The target is a response regulatory domain-containing protein from Bacteroidota.

Target sequence: MNFFENLFTKTAPQQHTIFIVEDNEAYANLLKEFLMLRFPKIFIIKHFVTGEDCLKESFQIPTVIIMDHLLNKNQSNAATGLSIIKKMKAANSKLNIILLSAQTEIEVVSKTIANYGAIYIPKNEKAFNKIEEQVKQFLKE

Starting binder: QVEKELQDSFKSFVKKLEKSSDTDSVLKEVLKHAEKIFKKYPDDSAPTIFLALLRQLIRYKKGKREDIESLFNIFLN

Structure prediction before any mutation:
């Protein structure tokens, strides 16, 4: 069962999950450690290097997806995070998605990201604080 | 204040690393101190980031150390 099939067969998550889609392993591991320390015993956190690998996941519907935009450092054919978000939101518009990007041009397109119901967070020294606050809001929903 | 305790820990860490041939022992000492700050200020994310960075440095002996050090400089500069 892939990601899209899971969206149609599961009703409510019995365990919270976070998907991290990031091709920088050190950054992904730091973010995972941070979230585990800030939300102890709440989340299973799964890391994917590409959006395509994330779409193959059959575990359950994630509580939140944290998606980097540029995912092609090691796999040159990897789709951008924004293109993956468009597919995910077309399948389920209620998915909680954070686009996490160092690209300043993403700020120019923030209106388009908001129209998909995704949240943009710039990849700077305040990113982890903003991610924590957004995850807290998603848990209250 | 949390920021002052973290800055003092960072300065002590840098000084000990400059003088020590046993980096693993220094990292373990600083990790214990970082864990105390983390528990003392559970609502602040800065001790959490500091602790997570130190854990990555200890765990990634064969990983991309320069990537971890770059993150260290970004978050604790």
């Amino acid at each position: 069962m892939n990601f899209f099939e899971n969206l149609f067969t599961k009703t409510a998550p019995q365990q919270h999950t976070i998907f991290i889609v990031e091709d920088n392993e050190a950054y992904a591991n730091l973010l995972k450690e941070f979230l585990m320390l800030r939300f102890p015993k709440i989340f299973i956190i799964k890391h994917f290097v590409t959006g395509e690998d994330c779409l193959k996941e059959s575990f359950q519907i994630p509580t939140v997806i944290i998606m980097d935009h540029l995912l092609n450092k090691n796999q040159s054919n990897a789709a951008t995070g924004l293109s993956i978000i468009k597919k995910m939101k077309a399948a389920n518009s209620k998915l909680n998605i954070i686009l996490l990007s160092a690209q300043t041009e993403i700020e120019v397109v923030s209106k388009t990201i908001a129209n998909y119901g995704a949240i943009y967070i710039p990849k700077n020294e305040k990113a982890f604080n903003k991610i924590e606050e957004q995850v807290k809001q998603f848990l209250k929903e | 204040q949390v920021e002052k305790e973290l800055q003092d820990s960072f300065k002590s860490f840098v000084k000990k690393l400059e003088k020590s041939s046993d980096t693993d022992s220094v990292l373990k000492e600083v990790l214990k101190h970082a864990e105390k700050i983390f528990k003392k200020y559970p609502d602040d994310s800065a001790p959490t980031i500091f602790l997570a960075l130190l854990r990555q440095l200890i765990r990634y002996k064969k990983g991309k150390r320069e990537d971890i050090e770059s993150l260290f400089n970004i978050f604790l500069n």

All structures and outcomes described here are computed predictions, not laboratory measurements.

The first trial makes the replacements Asp44→Tyr/Ser45→Asp/Leu53→Gln in the binder. The Asp44 backbone hydrogen-bonds to target Arg38, while Ser45 and Leu53, in helix 3, rest on target Phe34 and Leu30, respectively. The variant seems, by prediction, to bind far less strongly than the starting design. It has no reliable placement on the target, perhaps because Asp and Gln suit those hydrophobic partners poorly.

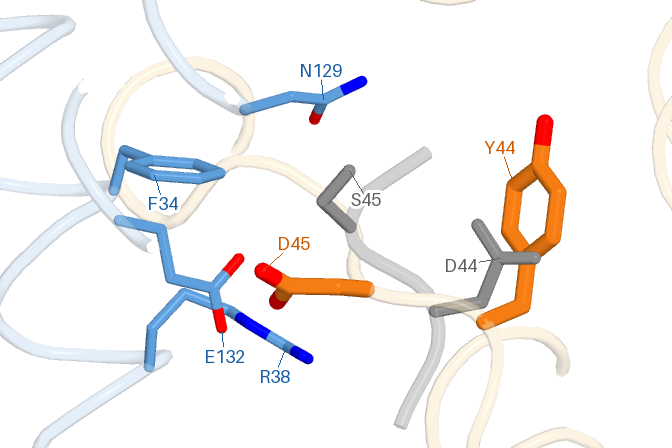
Ser45→Asp/Asp44→Tyr is overlaid on the earlier pose, with old side chains gray, new ones orange, and target Phe34, Arg38, Asn129 and Glu132 blue. Only one of the repeated predictions is pictured each time, with dashes for its possible hydrogen bonds; the description keeps to bonds found in a majority of the models.

Trial 2 is Arg59→Lys/Leu71→Phe. Arg59 forms a salt bridge with target Glu33, and Leu71, in helix 4, lies against target Ala26, Tyr27 and Leu30. The binder may well bind far less avidly, as modelled. No dependable complex emerges. Lysine keeps the charge, so the bulky ring is the likelier cause.

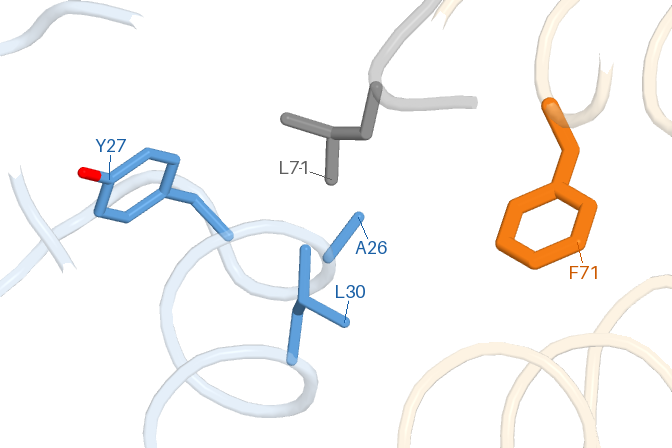
Leu71→Phe is overlaid on the earlier pose beside target Ala26, Tyr27 and Leu30.

Trial 3 is Gln56→Val/Ser70→Gln. Gln56, in helix 3, touches target Asn29 and Leu30 and hydrogen-bonds to the former's backbone; Ser70 has no steady partner. The predicted outcome is a large gain in binding, and this becomes the parent sequence, the best design so far and the basis for further replacements. Val56 meets target Asn29, Leu30 and Glu33, while Gln70 stays free. Compact hydrophobic packing may outweigh the lost hydrogen bond, though neither replacement is tested alone.

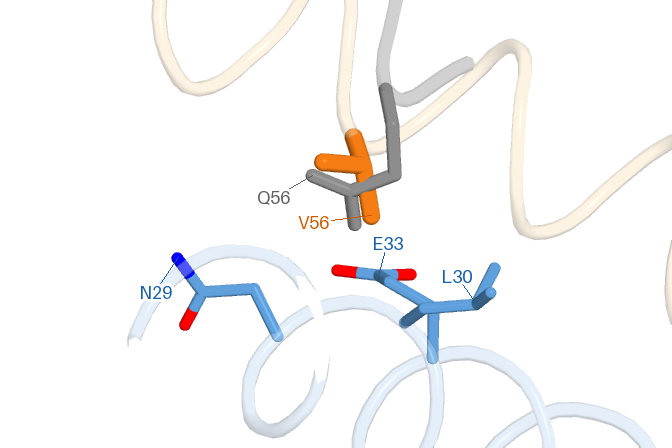
Gln56→Val is shown with target Asn29, Leu30 and Glu33.

Trial 4, Val56→Leu/Arg59→Leu, alters that valine and the arginine paired with target Glu33. With both applied, binding is expected to be reduced. Leu56 keeps the valine's partners, but Leu59 only grazes target Glu33. Losing the salt bridge probably costs more than new contacts from binder Tyr60 and Phe75 return.

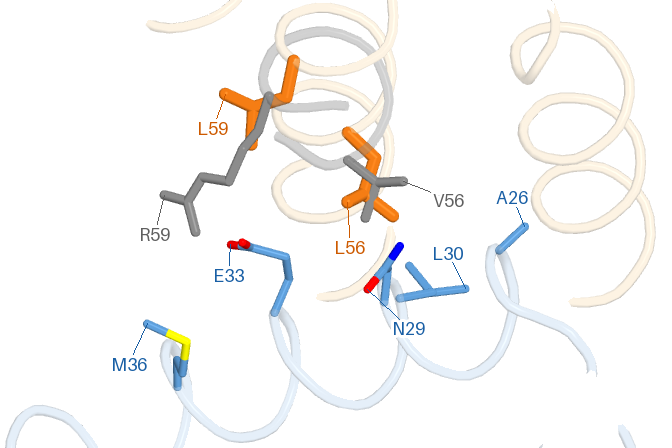
Val56→Leu/Arg59→Leu is shown with target Asn29, Leu30 and Glu33.

Trial 5 is Phe38→Trp/Ala52→Leu. Binder Phe38, in helix 2, leans on target Leu37, and Ala52, in helix 3, on target Glu33 and Phe34. In the prediction, the variant seems to bind much less strongly than the parent sequence. Its position on the target is uncertain. Both side chains grow, and either could hold the surfaces apart.

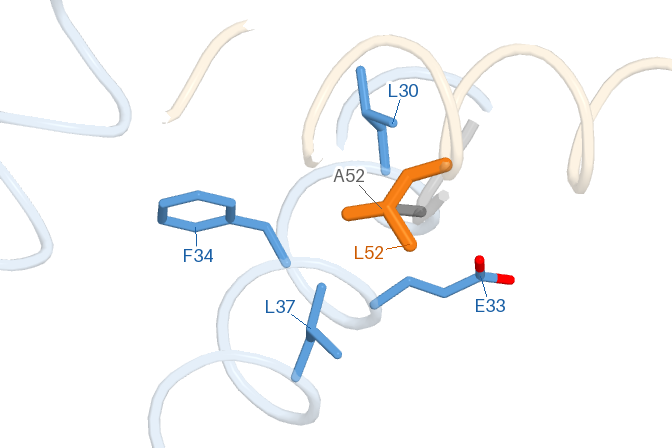
Ala52→Leu appears among target Leu30, Glu33, Phe34 and Leu37.

Trial 6, Ile49→Ser, changes a helix 3 residue seated against target Phe34 and Phe128. The modelled binder may well bind far less avidly, and it finds no convincing binding mode. A small, polar serine presumably cannot cover the two aromatic rings as isoleucine does.

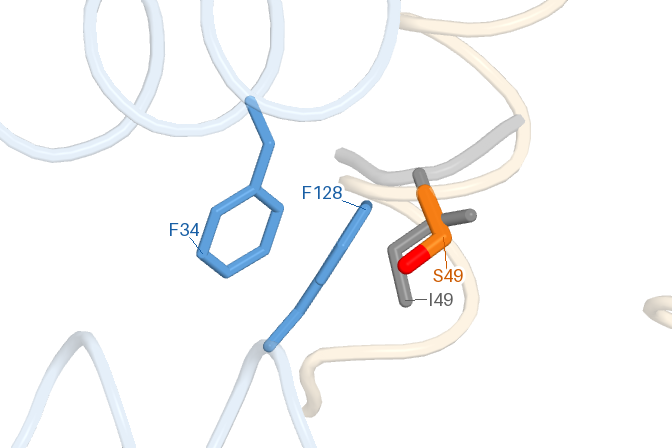
Ile49→Ser is shown with target Phe34 and Phe128.

Trial 7 is Ser45→Ile/Val56→Ile. In the parent sequence, Ser45 touches target Phe34 and hydrogen-bonds to target Asn129, while Val56 meets target Asn29, Leu30 and Glu33. The computed outcome is a loss of binding. Both isoleucines keep those neighbours, but the hydrogen bond goes, as does the packing of binder Arg55 against target Glu33. Isoleucine may be too large at either site.

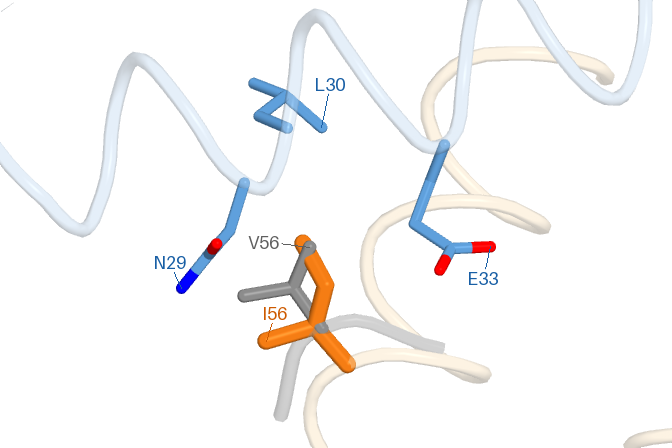
Val56→Ile appears beside target Asn29, Leu30 and Glu33.

Trial 8 is Asp43→Gln/Ala52→Gln. Asp43, in a loop, hydrogen-bonds through its backbone to target Arg38, and Ala52 faces target Glu33 and Phe34. With these applied, predicted binding is greatly reduced, and the binder cannot be placed reliably. Glutamine could offer the same backbone bond at 43, so crowding at 52 is the more plausible cause.

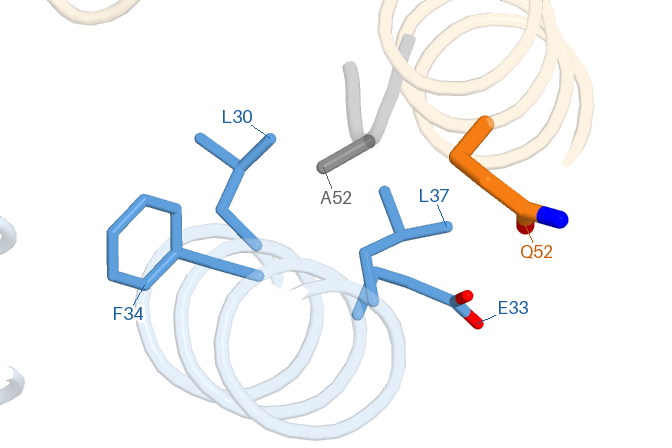
Ala52→Gln appears among target Leu30, Glu33, Phe34 and Leu37.

Trial 9, Ile74→Phe, changes a helix 4 residue with no lasting target contact. It seems from the model that the variant binds more strongly, and it becomes the parent sequence. Phe74 reaches the target loop at Asn124 and Glu125, probably because the longer, flat side chain spans a gap. Binder Asp67 and Phe75 also gain contacts, although Val56 leaves target Leu30.

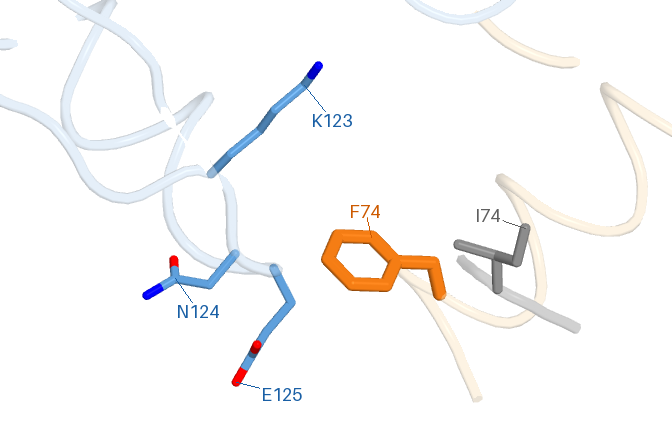
Ile74→Phe is shown with target Lys123, Asn124 and Glu125.

Trial 10, Ile49→Trp/Phe74→Leu, changes the isoleucine on target Phe34 and Phe128 and the ring on the target loop. The binder may well bind less avidly, according to the prediction. Trp49 keeps both aromatic partners, but Leu74 loses the loop, and binder Asp67 and Leu71 leave target Ala26. A looser helix 4 could account for the result.

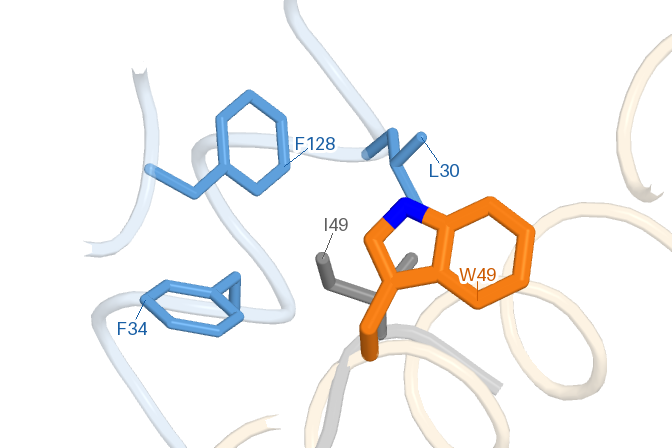
Ile49→Trp is shown with target Leu30, Phe34 and Phe128.

Trial 11 is Leu71→Phe/Phe75→Val. Both original residues cover target Tyr27 and Leu30; Leu71 also reaches target Ala26, and Phe75 target Glu125 and Phe128. The predicted outcome is a large loss of binding, with no well-defined complex. Adding bulk at one site and removing it a turn away probably spoils the fit of helix 4.

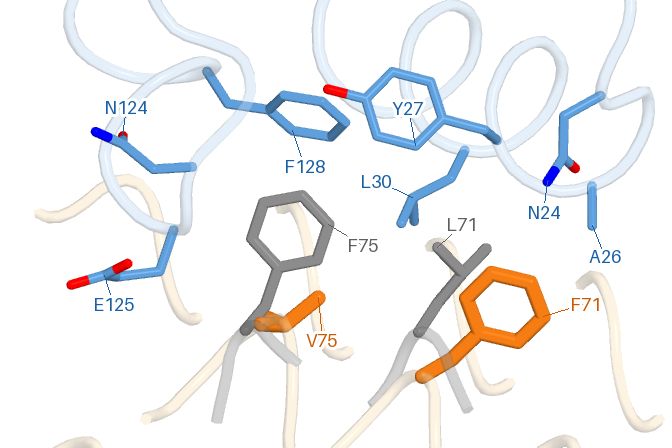
Leu71→Phe/Phe75→Val is overlaid on the earlier pose near target Ala26, Tyr27, Leu30, Glu125 and Phe128.

Trial 12 is Ile49→Met/Ala52→Leu. Ile49 sits on target Phe34 and Phe128, and Ala52 on target Glu33. With this pair applied, computed binding falls sharply. Leu52 touches target Glu33, Phe34 and Leu37, but Met49 trades target Phe34 for Leu30. Binder Ser45 and Thr48 also leave that ring, and Pro42 loses its backbone bond to target Arg38. The leucine may act as a wedge, gaining contacts at its neighbours' expense.

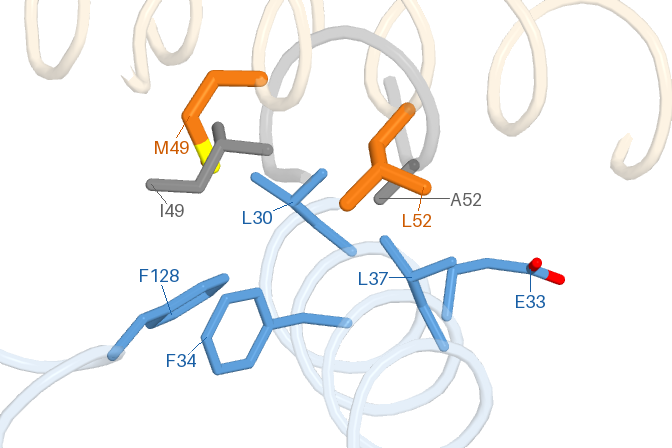
Ile49→Met/Ala52→Leu appears among target Leu30, Glu33, Phe34, Leu37 and Phe128.

Trial 13 is Glu3→Lys/Ser45→Val/Arg59→Lys. Glu3 has no steady partner, Ser45 touches target Phe34, and Arg59 pairs with target Glu33. As modelled, the variant seems to bind more strongly, and all three replacements are kept. Val45 rests on target Phe34 and Asn129, Lys59 preserves the salt bridge, and Lys3 stays free. Binder Tyr60 gains a hydrogen bond to target Glu33. A small hydrophobic group beside the aromatic ring may help, but its share is not isolated.

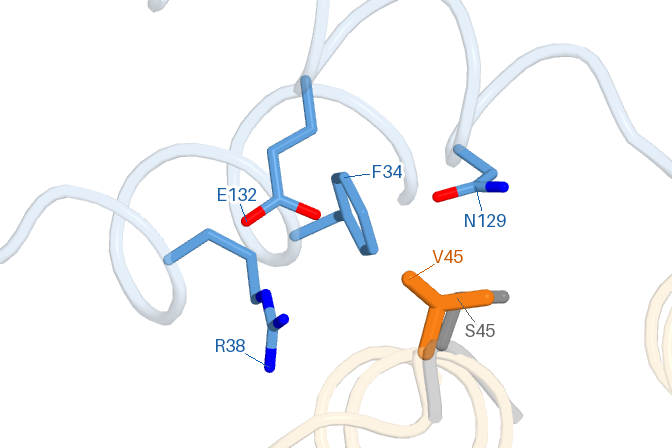
Ser45→Val is shown with target Phe34, Arg38, Asn129 and Glu132.

Trial 14, Lys59→His/Phe74→Glu, changes the partners of target Glu33 and of target Asn124 and Glu125. The binder may well bind much less avidly, the prediction suggests. Neither new residue holds a contact. Histidine is shorter than lysine and mostly neutral, and glutamate may be repelled by target Glu125.

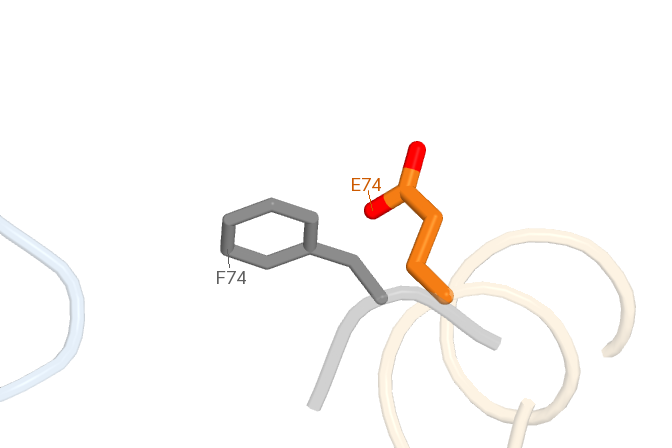
Phe74→Glu is shown with the old binder overlaid on the new pose and no target residue near enough to draw.

Trial 15 is Asp44→Ser/Val45→Gln. Asp44 only brushes target Arg38, while Val45 lies on target Phe34 and Asn129. The modelled outcome is a large loss of binding. Ser44 has no steady contact, whereas Gln45 keeps both neighbours and adds a hydrogen bond to target Glu132. These contacts do not explain so large a drop.

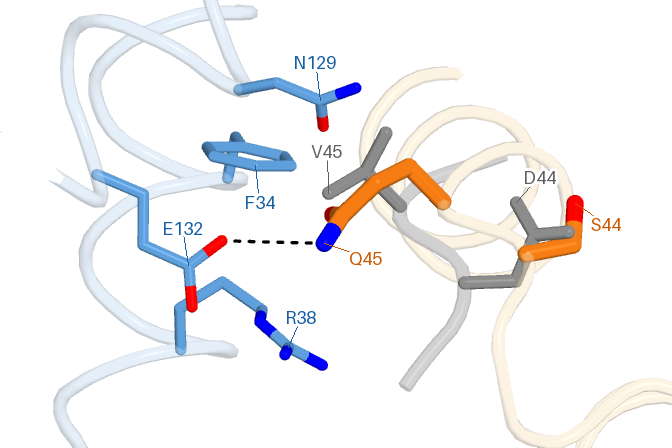
Asp44→Ser/Val45→Gln appears beside target Phe34, Arg38, Asn129 and Glu132.

Trial 16 is Tyr60→Glu/Leu71→Lys. Tyr60, in a loop, rests on target Asn29 and Glu33 and hydrogen-bonds to the latter; Leu71 covers target Ala26 and Leu30. With both applied, binding is expected to be far weaker, and no trustworthy arrangement emerges. An acid beside a target acid and a charge on a hydrophobic patch are both plausible causes.

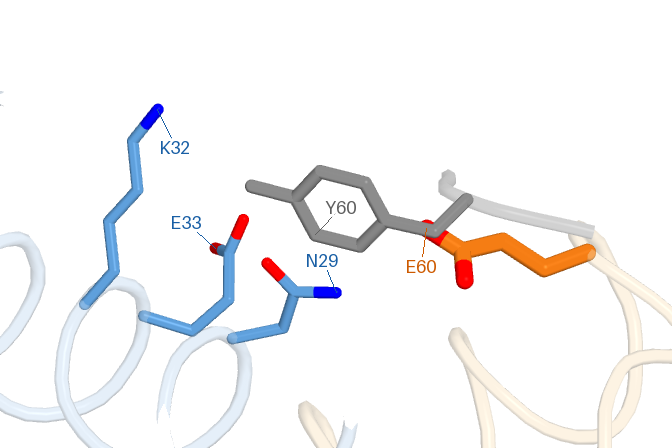
Tyr60→Glu is overlaid on the earlier pose beside target Asn29, Lys32 and Glu33.

Trial 17 is Leu53→Met/Arg55→Asn/Phe74→Tyr. Leu53 touches target Leu30, Arg55 target Glu33 and Leu37, and Phe74 the target loop. The computed variant seems to bind far less strongly than the parent sequence. Met53 keeps its partner, but Asn55 loses target Leu37, Tyr74 leaves the loop, and binder Tyr60 lets go of target Glu33. Shorter reach at 55 or the added hydroxyl at 74 may be responsible.

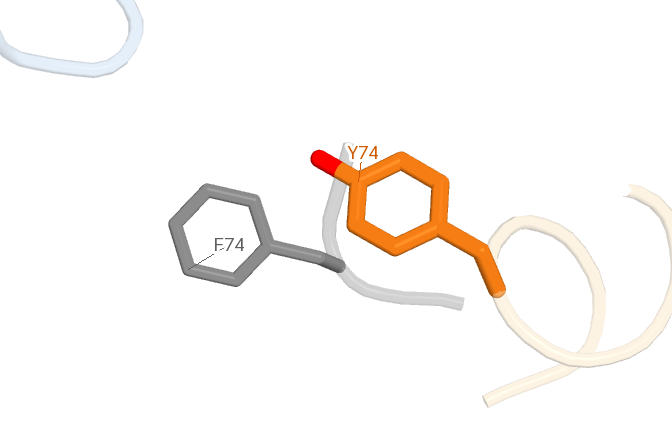
Phe74→Tyr is shown with the old binder overlaid on the new pose and no target residue within drawing range.

Trial 18 is Val14→Ile/Tyr41→Asn, in helix 1 and a loop, where neither residue steadily touches the target. By prediction, the binder may well bind more avidly, and both replacements are kept. The new residues also stay off the target, though binder Asp67 regains target Ala26. The contacts explain little; an effect on the binder's own fold is possible.

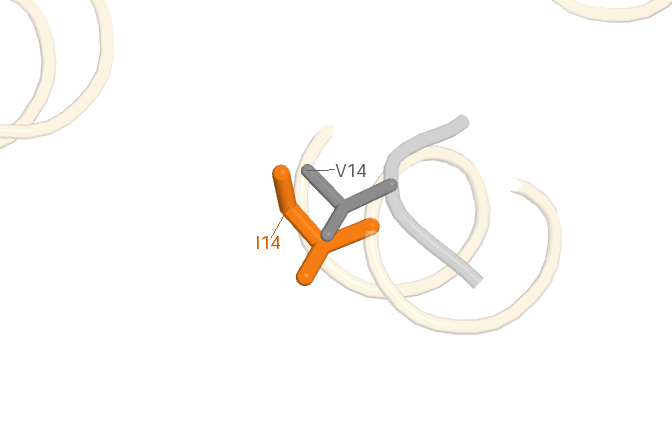
Val14→Ile is shown with no target residue near enough to draw.

Trial 19 is Lys19→Ala/Arg65→Lys, at positions in helices 1 and 4 without lasting target contacts. The predicted outcome is a large loss of binding. Neither new residue engages the target, and binder Phe38 parts from target Leu37. The effect is presumably indirect, and its size is unexplained.

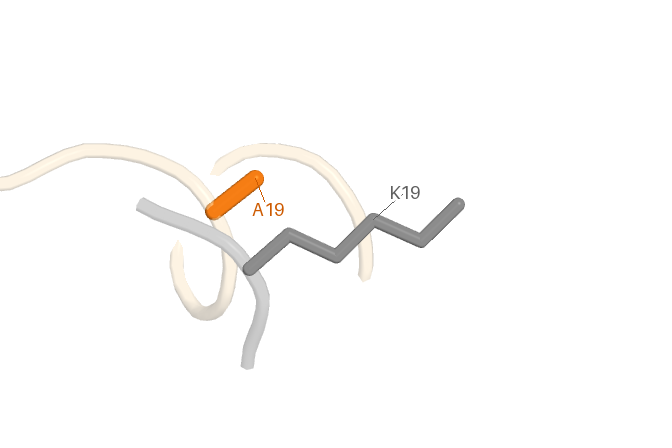
Lys19→Ala is shown with no target residue within drawing range.

The best design overall comes from trial 18 and is predicted to bind far more strongly than the starting binder. It carries Glu3→Lys/Val14→Ile/Tyr41→Asn/Ser45→Val/Gln56→Val/Arg59→Lys/Ser70→Gln/Ile74→Phe.

Final binder: QVKKELQDSFKSFIKKLEKSSDTDSVLKEVLKHAEKIFKKNPDDVAPTIFLALLRVLIKYKKGKREDIEQLFNFFLN

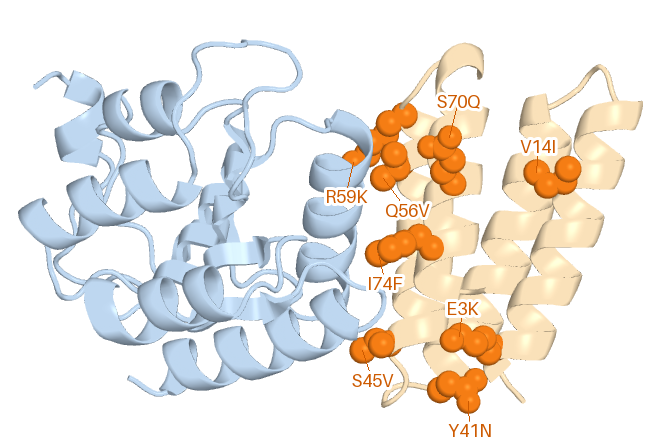
The whole final complex shows the target in pale blue, the binder in pale orange, and side chains that differ from the start as orange spheres.

The predictions favor a closely fitted hydrophobic face over target Tyr27, Leu30, Phe34, Leu37 and Phe128. On binder helix 3, that means isoleucine at 49, a very small residue at 52, leucine at 53 and compact valines at 45 and 56. On helix 4, it means leucine at 71 and phenylalanines at 74 and 75, which reach the target loop around Glu125. Around this face, the favored designs keep a long, positive side chain at 59 for target Glu33, Arg55 and Tyr60 along the same target helix, and hydrogen bonds from Thr48 and the Pro42 backbone to target Arg38.

The predictions disfavor extra bulk at binder positions 52 and 56, a ring or charge at 71, loss of the charge at 59, and aspartate or glutamine at 45. Serine, methionine and tryptophan at 49, and leucine, tyrosine and glutamate at 74, also appear only in poorer variants. Only Ile49→Ser and Ile74→Phe are tested alone, so the other preferences are inferred from combinations. Positions away from the interface deserve care too, since changes there move predicted binding in both directions.